Minibinder variants against the putative sugar epimerase YhfK

The target is YhfK, a putative sugar epimerase from Pseudomonadota. Its binding site combines glycine-rich loops, a helix bearing aromatic side chains and a neighboring polar loop.

The target sequence, which may be one domain of the protein: MKVLVIGATGGVGSRLVPMLVESGHEVHGLHRHPEQAKALQRQGATPHAGDLMEMQVADYRAAVRGMDAVVFSAGAGGAGEAQASRIDGDAPEVMVQAMQAEGVGRLVVVSVFPEAGRARQVSDTFEHYMACKKRADVAVARSGLDWVILRPGTLISEDGDGAVTAARVAPYGDVARGDVAAAIAAVLERPWLRWEAVELTDGDVPVGDALDTFRR

The starting design, a 70-residue helical minibinder: GVGELKFRVRQALDLFLISTKDEEKRKKAEKLLNEAKTKDLSEEELEEIVDEAREELGDAWTDIYENMGV

Here is the predicted structure of the unmutated complex.
């Protein structure tokens, strides 16, 4: 497939791109900084420059045009409240509009456990982030696209072992960024898997087998 | 700017508090988060909180702070 990865140079994205290339996909990676283009090319991807803080619907339309699938694996990454609003909150809705306009139907979004931090009193900063992710999830869920929302627990900077817990409802826990990447790749191999929010943590089930339990 | 650093510091402390199982480190992180939430801190004062968090909370917090994002 021709796959656009938004967030291609992030922790999940940089692990995902080589997996998709190795599986025979034509991978297009959106990156912000010019120096990231060479890293994407070395991984076998086509780099596309774009700043999610500046991109409008027309920019998203140009980026998604001709793709078979889009992966949204981007976030503000602690850059600030305005960045969280723009990237975590607004960008998925604008991207969905662009995908609809260009006739691109397959979407995987990296979101968050809705109850993350609910057992504790978190800061207004975290509540803002959670609200942004919820707003984005609503836009994706209402889109009519063949969407999957992945809801990882606490992301750990590791390649993982390809084994997870994946369910519609799961206990909160940690998950390796590489295992989130493997889950995205496995979703893209499963066109029947759509309209599901998948809670994703560390576990002992191979990711493909865990996702196969969603088959009706 | 100072607002962006405040956002990063607070969010990293929140993420650490969600995941940590070490009760002593949890108490230290809660104290630092309360300072970051309730005080009008300068950029330099926020960097002092970062330095204290690295020392007191260790590698788990440092990984979160330096690798924050998807």
């Amino acid at each position: 497939m021709k796959v656009l990865v938004i967030g291609a140079t992030g922790g999940v994205g940089s692990r995902l791109v080589p997996m998709l290339v190795e599986s025979g996909h034509e991978v297009h990676g959106l990156h912000r900084h010019p120096e990231q283009a060479k890293a994407l090319q070395r991984q076998g991807a086509t780099p596309h420059a774009g700043d999610l803080m500046e991109m409008q619907v027309a920019d998203y339309r140009a980026a998604v045009r001709g793709m078979d699938a889009v992966v949204f694996s981007a976030g503000a990454g602690g850059a600030g409240e305005a960045q969280a609003s723009r990237i975590d909150g607004d960008a998925p809705e604008v991207m969905v509009q662009a995908m609809q306009a260009e006739g691109v139907g397959r979407l995987v979004v990296v979101s968050v456990f809705p109850e993350a931090g609910r057992a504790r009193q978190v800061s207004d900063t975290f509540e803002h982030y959670m609200a942004c992710k919820k707003r984005a999830d609503v836009a994706v869920a209402r889109s009519g696209l063949d969407w999957v929302i992945l809801r990882p627990g606490t992301l750990i900077s590791e390649d993982g072992d390809g084994a997870v817990t994946a369910a519609r409802v799961a206990p909160y826990g940690d998950v390796a960024r590489g295992d989130v990447a493997a889950a995205i790749a496995a979703v893209l191999e499963r066109p029947w898997l759509r309209w599901e929010a998948v809670e994703l943590t560390d576990g002992d089930v191979p990711v493909g087998d865990a996702l196969d339990t969603f088959r009706r | 700017g100072v607002g962006e650093l405040k956002f990063r510091v607070r969010q990293a402390l929140d993420l650490f508090l969600i995941s940590t199982k070490d009760e002593e480190k949890r108490k230290k992180a809660e104290k630092l988060l309360n300072e970051a939430k309730t005080k009008d801190l300068s950029e330099e004062e926020l960097e002092e909180i970062v330095d204290e968090a690295r020392e007191e909370l260790g590698d788990a917090w440092t990984d979160i702070y330096e690798n924050m994002g998807v």

All structures and effects on binding described here are computed predictions, not laboratory measurements. Each mutant is made from, and compared with, the best design so far, which at first is the starting design.

Is predicted binding diminished in the mutant carrying I18Y and D63W? Yes, it is diminished. The binder's I18 lies against target A116, G117, F126 and Y172, and its D63 touches target S157. The larger aromatic rings may not fit, but the mutant cannot be placed reliably on the target, and neither substitution can be blamed individually.

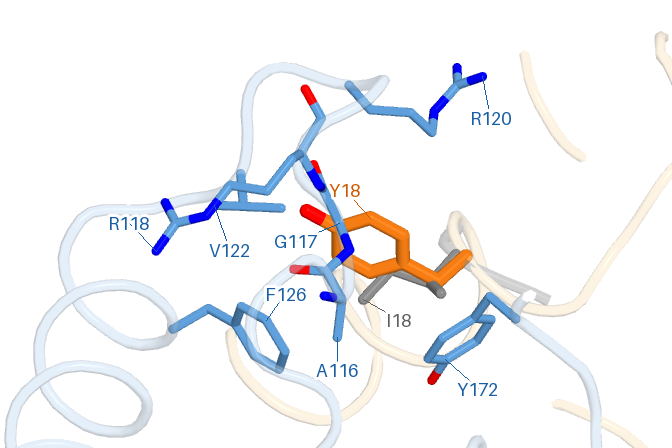
I18Y is overlaid on the earlier pose near target A116, G117, F126 and Y172, with the old side chain gray, the new one orange and target residues blue. Each close-up shows one of several predicted models, with close polar atoms joined by dashes; the text follows the consensus of the predictions, so the two can differ.

What happens to modelled affinity when D14E is introduced into the binder? It falls. D14, in the first helix, hydrogen-bonds to the side chain and backbone of target S123 and rests against V122 and F126. Glutamate keeps the charge but adds a methylene group, which may be too much length here, though the mutant yields no dependable pose to inspect.

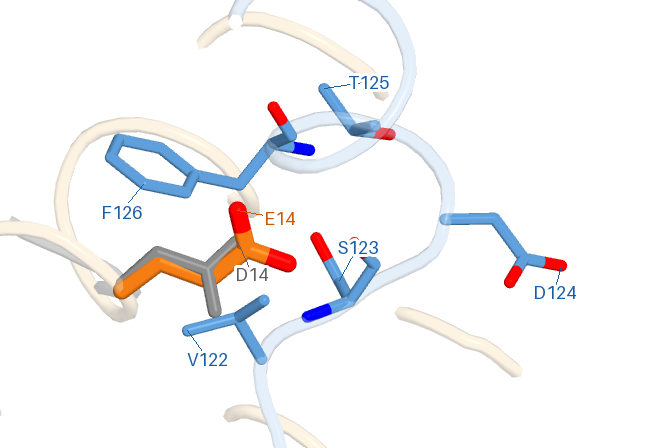
D14E is overlaid on the earlier pose beside target V122, S123 and F126.

Claim: the F7W mutant and the starting design are predicted to bind about equally. True or false? False; the mutant is predicted to bind worse. F7, in the binder's first helix, sits against target G78, G80, E81 and T125. Where the larger tryptophan would settle is uncertain, so the contacts cannot explain the loss.

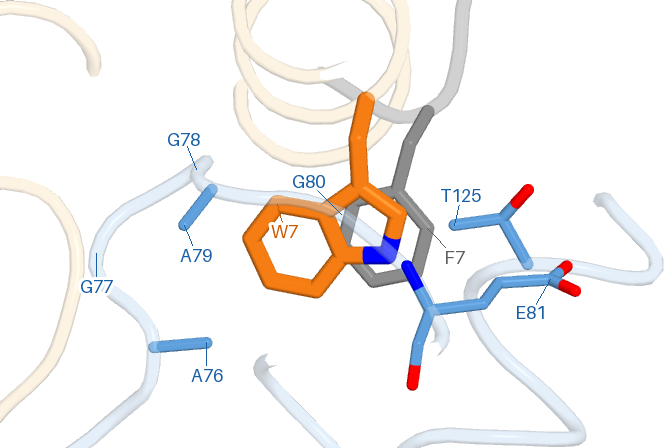
F7W is shown with target G78, G80, E81 and T125.

For predicted binding, is the Q11L mutant an upgrade or a downgrade? A large upgrade. Q11, in the binder's first helix, only grazes target G78, T125, F126 and Y129, whereas leucine settles against F126 and Y129. A nonpolar side chain probably suits these rings better than an amide does. Although binder N67 loses contact with target S157, this becomes the best design so far.

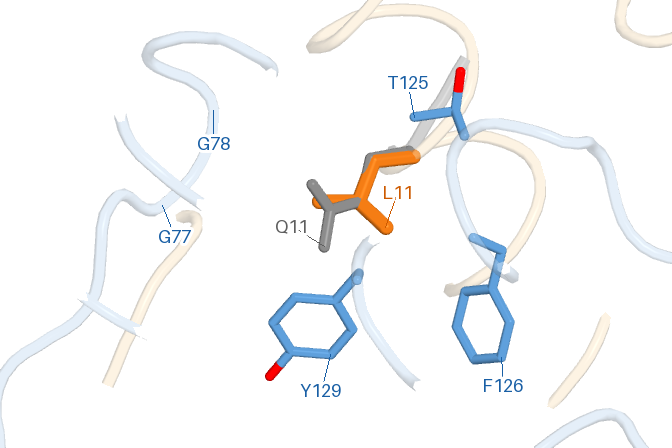
Q11L is shown with target G78, T125, F126 and Y129.

Would you expect G69L to loosen this binder's hold on the target? Yes, the modelled hold loosens greatly. Position 69, in the binder's tail, makes a backbone hydrogen bond to target R177 with either residue, so that contact does not account for the drop. The tail may need glycine's small size or backbone freedom.

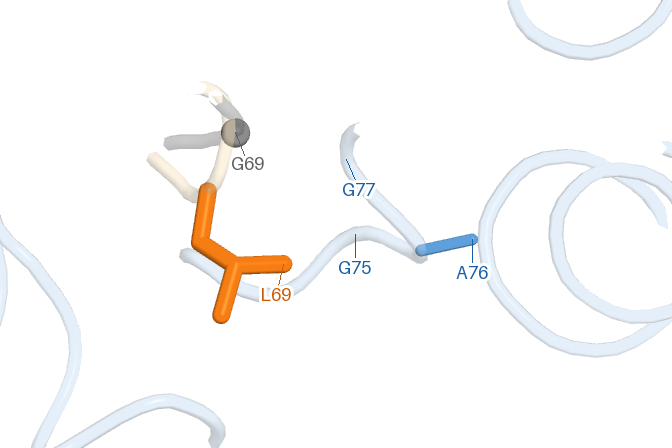
G69L is shown with target G75, A76 and G77.

Is computed binding diminished in the L17I mutant? No; it is enhanced, and the substitution is carried forward. Either side chain at this first-helix position touches target R120. Elsewhere, binder I18 gains contact with target V122 and binder L33 with V122 and S123, while binder L11 loses target Y129. Isoleucine branches closer to the backbone, which may seat its neighbors better against the polar loop.

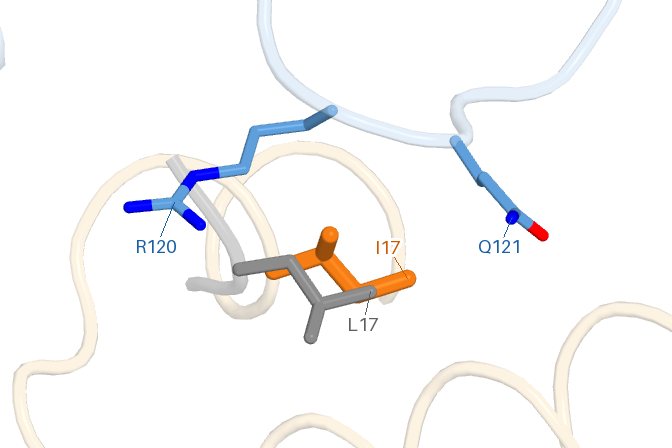
L17I is shown with target R120 and Q121.

What happens to predicted affinity when R10T and E23Y are introduced together? It falls sharply. In the binder's first helix, R10 lies against target T125, while the shorter threonine makes no lasting contact. In the second helix, E23 only brushes target R120, while tyrosine meets E115 and V169 with the binder in a different pose. Either substitution, or both, could be responsible.

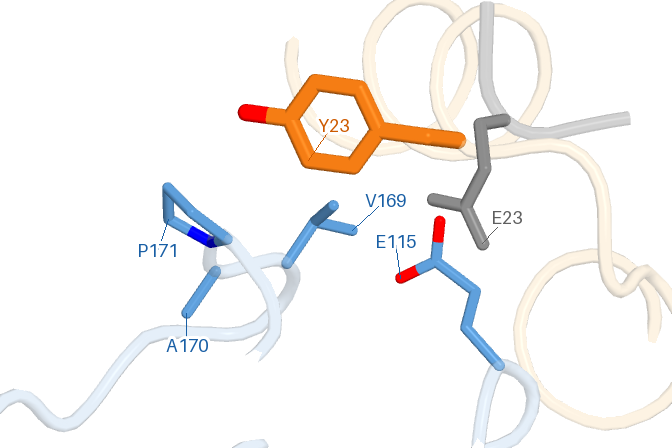
E23Y is shown near target E115 and V169, with the earlier binder overlaid on the new pose.

Claim: the mutant with I17Q and V70S is expected to bind about as well as the best design so far. True or false? False; it is expected to bind far worse. Binder Q17 trades packing against target R120 for a backbone hydrogen bond. The binder's terminal V70 nestles among target V12, S73, A74 and V110, its backbone hydrogen-bonded to those of G11 and V12; serine keeps only S73 and A74. Binder I18 and L33 also lose target V122, though some contacts form elsewhere. Lost nonpolar packing is a plausible cause, but the substitutions are not tested separately.

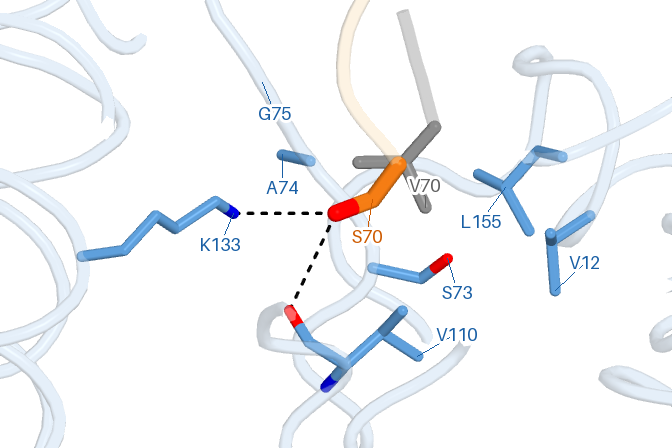
V70S is shown with target V12, S73, A74 and V110.

With L11 and I17 now in the binder, is F7W an upgrade or a downgrade for predicted binding? Neither; it is a sideways move and is not kept. Tryptophan retains phenylalanine's contacts with target G78, G80, E81, A84 and T125, reaches H128 and Y129, and hydrogen-bonds to the G77 backbone. Extra contacts need not bring a gain, and a substitution unfavorable in one background can be tolerated in another.

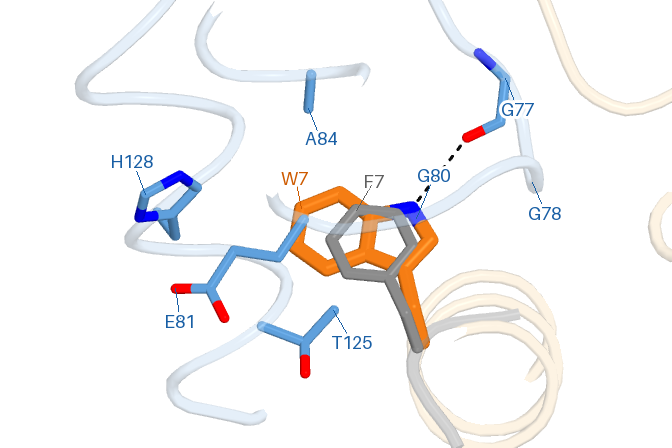
F7W is shown with target G77, E81, A84, T125 and H128.

Would you expect D14E to loosen the hold of the binder carrying L11 and I17? Yes, the predicted hold loosens greatly. Glutamate keeps the hydrogen bonds to target S123 but no longer packs against it. Binder I18 and L33 lose target V122, and L33 also loses S123. The longer side chain may push the binder off this loop, a cost that new contacts, including a salt bridge from binder E30 to target R120, apparently cannot offset.

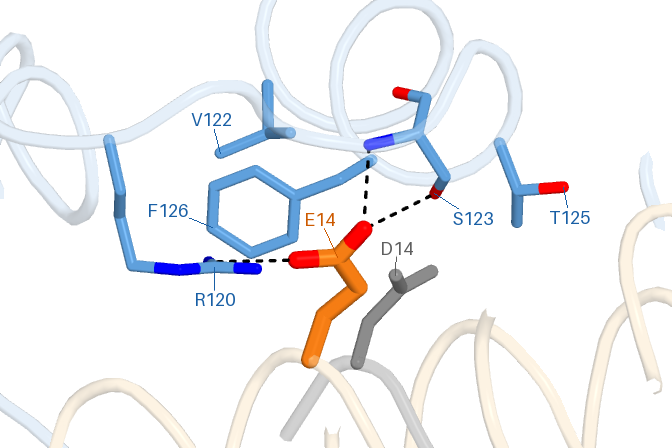
D14E is shown with target R120, V122, S123 and F126.

Is modelled binding diminished in the mutant combining F7W and L11F? No; it is enhanced, and both substitutions are carried forward. Binder W7 adds a hydrogen bond to the target's G77 backbone and contact with H128. Where binder L11 touches only target F126, F11 reaches G77, T125, F126 and Y129. Binder E30 also gains target Q121. Since F7W alone is neutral in this background, the larger aromatic surface at position 11 probably makes the difference, though it may need W7 beside it.

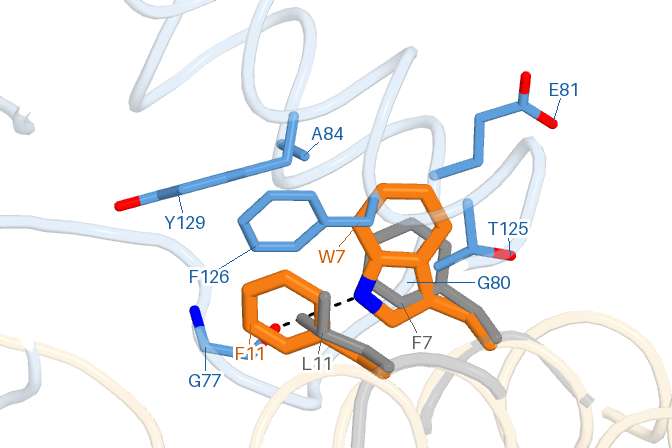
F7W and L11F are shown with target G77, E81, T125, F126 and Y129.

What happens to computed affinity when R26S is introduced? It falls steeply. R26, in the binder's second helix, lies against target R120 despite their like charges. Serine hydrogen-bonds to R120 instead, as does the backbone of binder I17, but the salt bridge from binder K21 to target D174 disappears. Arginines can stack, and that packing may outweigh their repulsion.

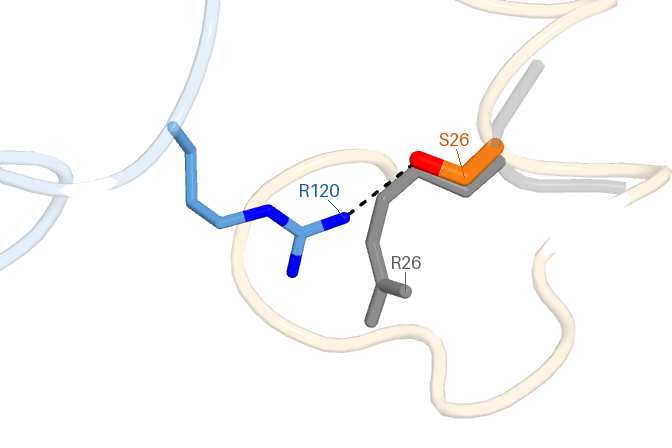
R26S is shown with target R120.

Claim: with W7 and F11 in the binder, the D14E mutant and the best design so far are predicted to bind about equally. True or false? False; predicted binding is far worse. Glutamate keeps aspartate's contacts with target V122, S123 and F126, including the hydrogen bonds. However, binder K21, E30 and L33 lose target D174, Q121 and V122, respectively. The extra length again seems to be accommodated at the expense of other contacts.

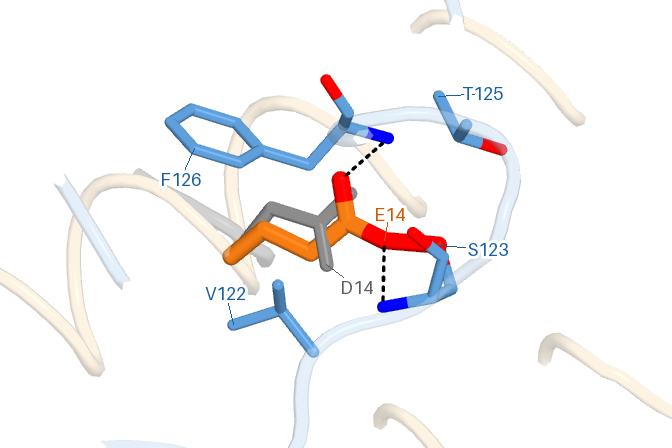
D14E is shown with target V122, S123, T125 and F126.

For modelled binding, is E30Q an upgrade or a downgrade? Neither; it changes little, and E30 stays. This residue in the binder's second helix touches target Q121, and glutamine hydrogen-bonds to the Q121 backbone instead. Meanwhile, binder L33 loses target V122 and binder K37 loses target S123. These changes may cancel, and the negative charge appears dispensable.

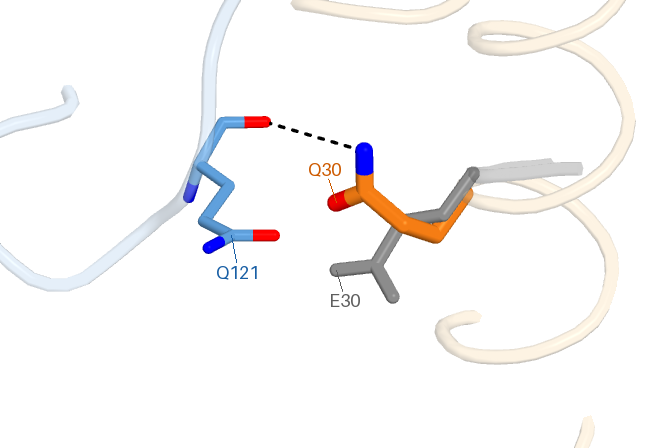
E30Q is shown with target Q121.

Would you expect W7Y together with I18L to loosen the binder's hold? Yes, the computed hold is much looser. Binder Y7 lacks tryptophan's hydrogen bond to target G77 and its contacts with A84 and H128. Binder L18 exchanges target V122 for A116. Along the same helix, binder E4, R8 and F11 lose target Q83, G78 and G77, respectively. The helix seems less well seated, but the effects of the two substitutions cannot be separated.

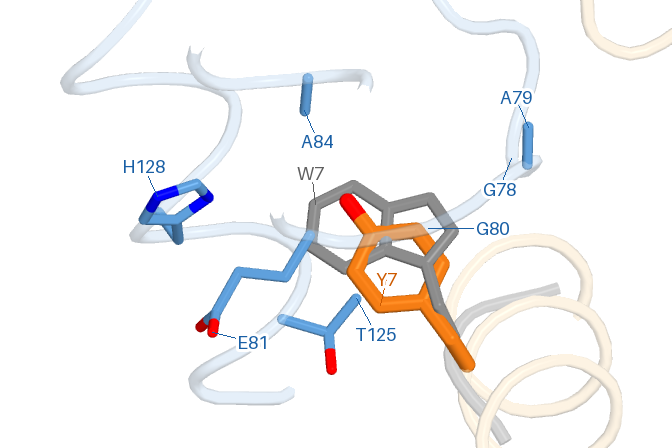
W7Y is shown with target G78, E81, A84, T125 and H128.

Is predicted binding diminished in the K21R mutant? No, it is about the same, and K21 stays. From the loop after the binder's first helix, either residue forms a salt bridge with target D174, suggesting that both positive side chains serve.

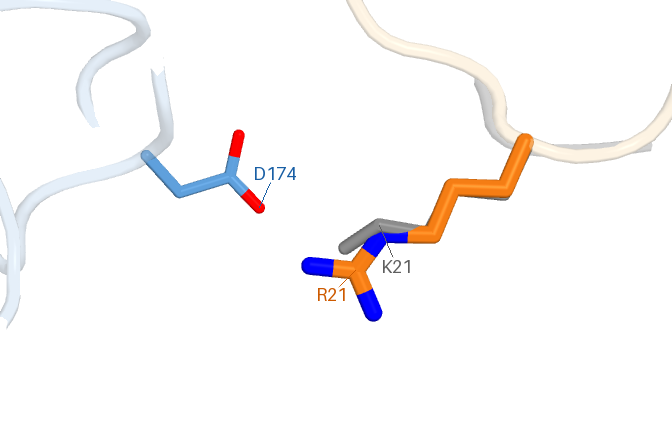
K21R is shown with target D174.

The best design overall differs from the start by F7W, Q11F (by way of leucine) and L17I. It is predicted to bind far better than the starting design, and its interface is modelled with confidence.

Its sequence: GVGELKWRVRFALDLFIISTKDEEKRKKAEKLLNEAKTKDLSEEELEEIVDEAREELGDAWTDIYENMGV

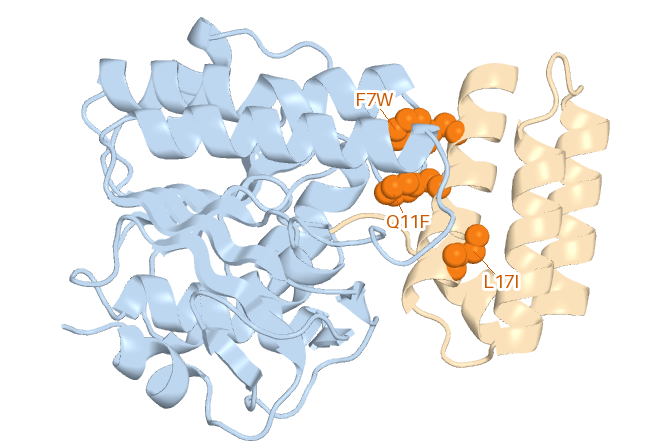
The final complex shows the target in pale blue and the binder in pale orange, with side chains that differ from the start as orange spheres.

The predictions favor a binder whose first helix carries much of the interface. Position 11 wants a hydrophobic side chain against target F126 and Y129, and does best as phenylalanine paired with tryptophan at position 7. Position 14 favors aspartate at target S123, and position 17 favors isoleucine over leucine beside target R120. Beyond that helix, the predictions support keeping binder R26 against target R120, lysine or arginine at position 21 facing target D174, and glycine at position 69. Position 30 accepts glutamate or glutamine.

They argue against lengthening binder D14 to glutamate, shortening R26 to serine or enlarging G69 to leucine. Keeping binder R10, I18 and the nonpolar V70 also looks prudent, although that evidence comes only from paired substitutions.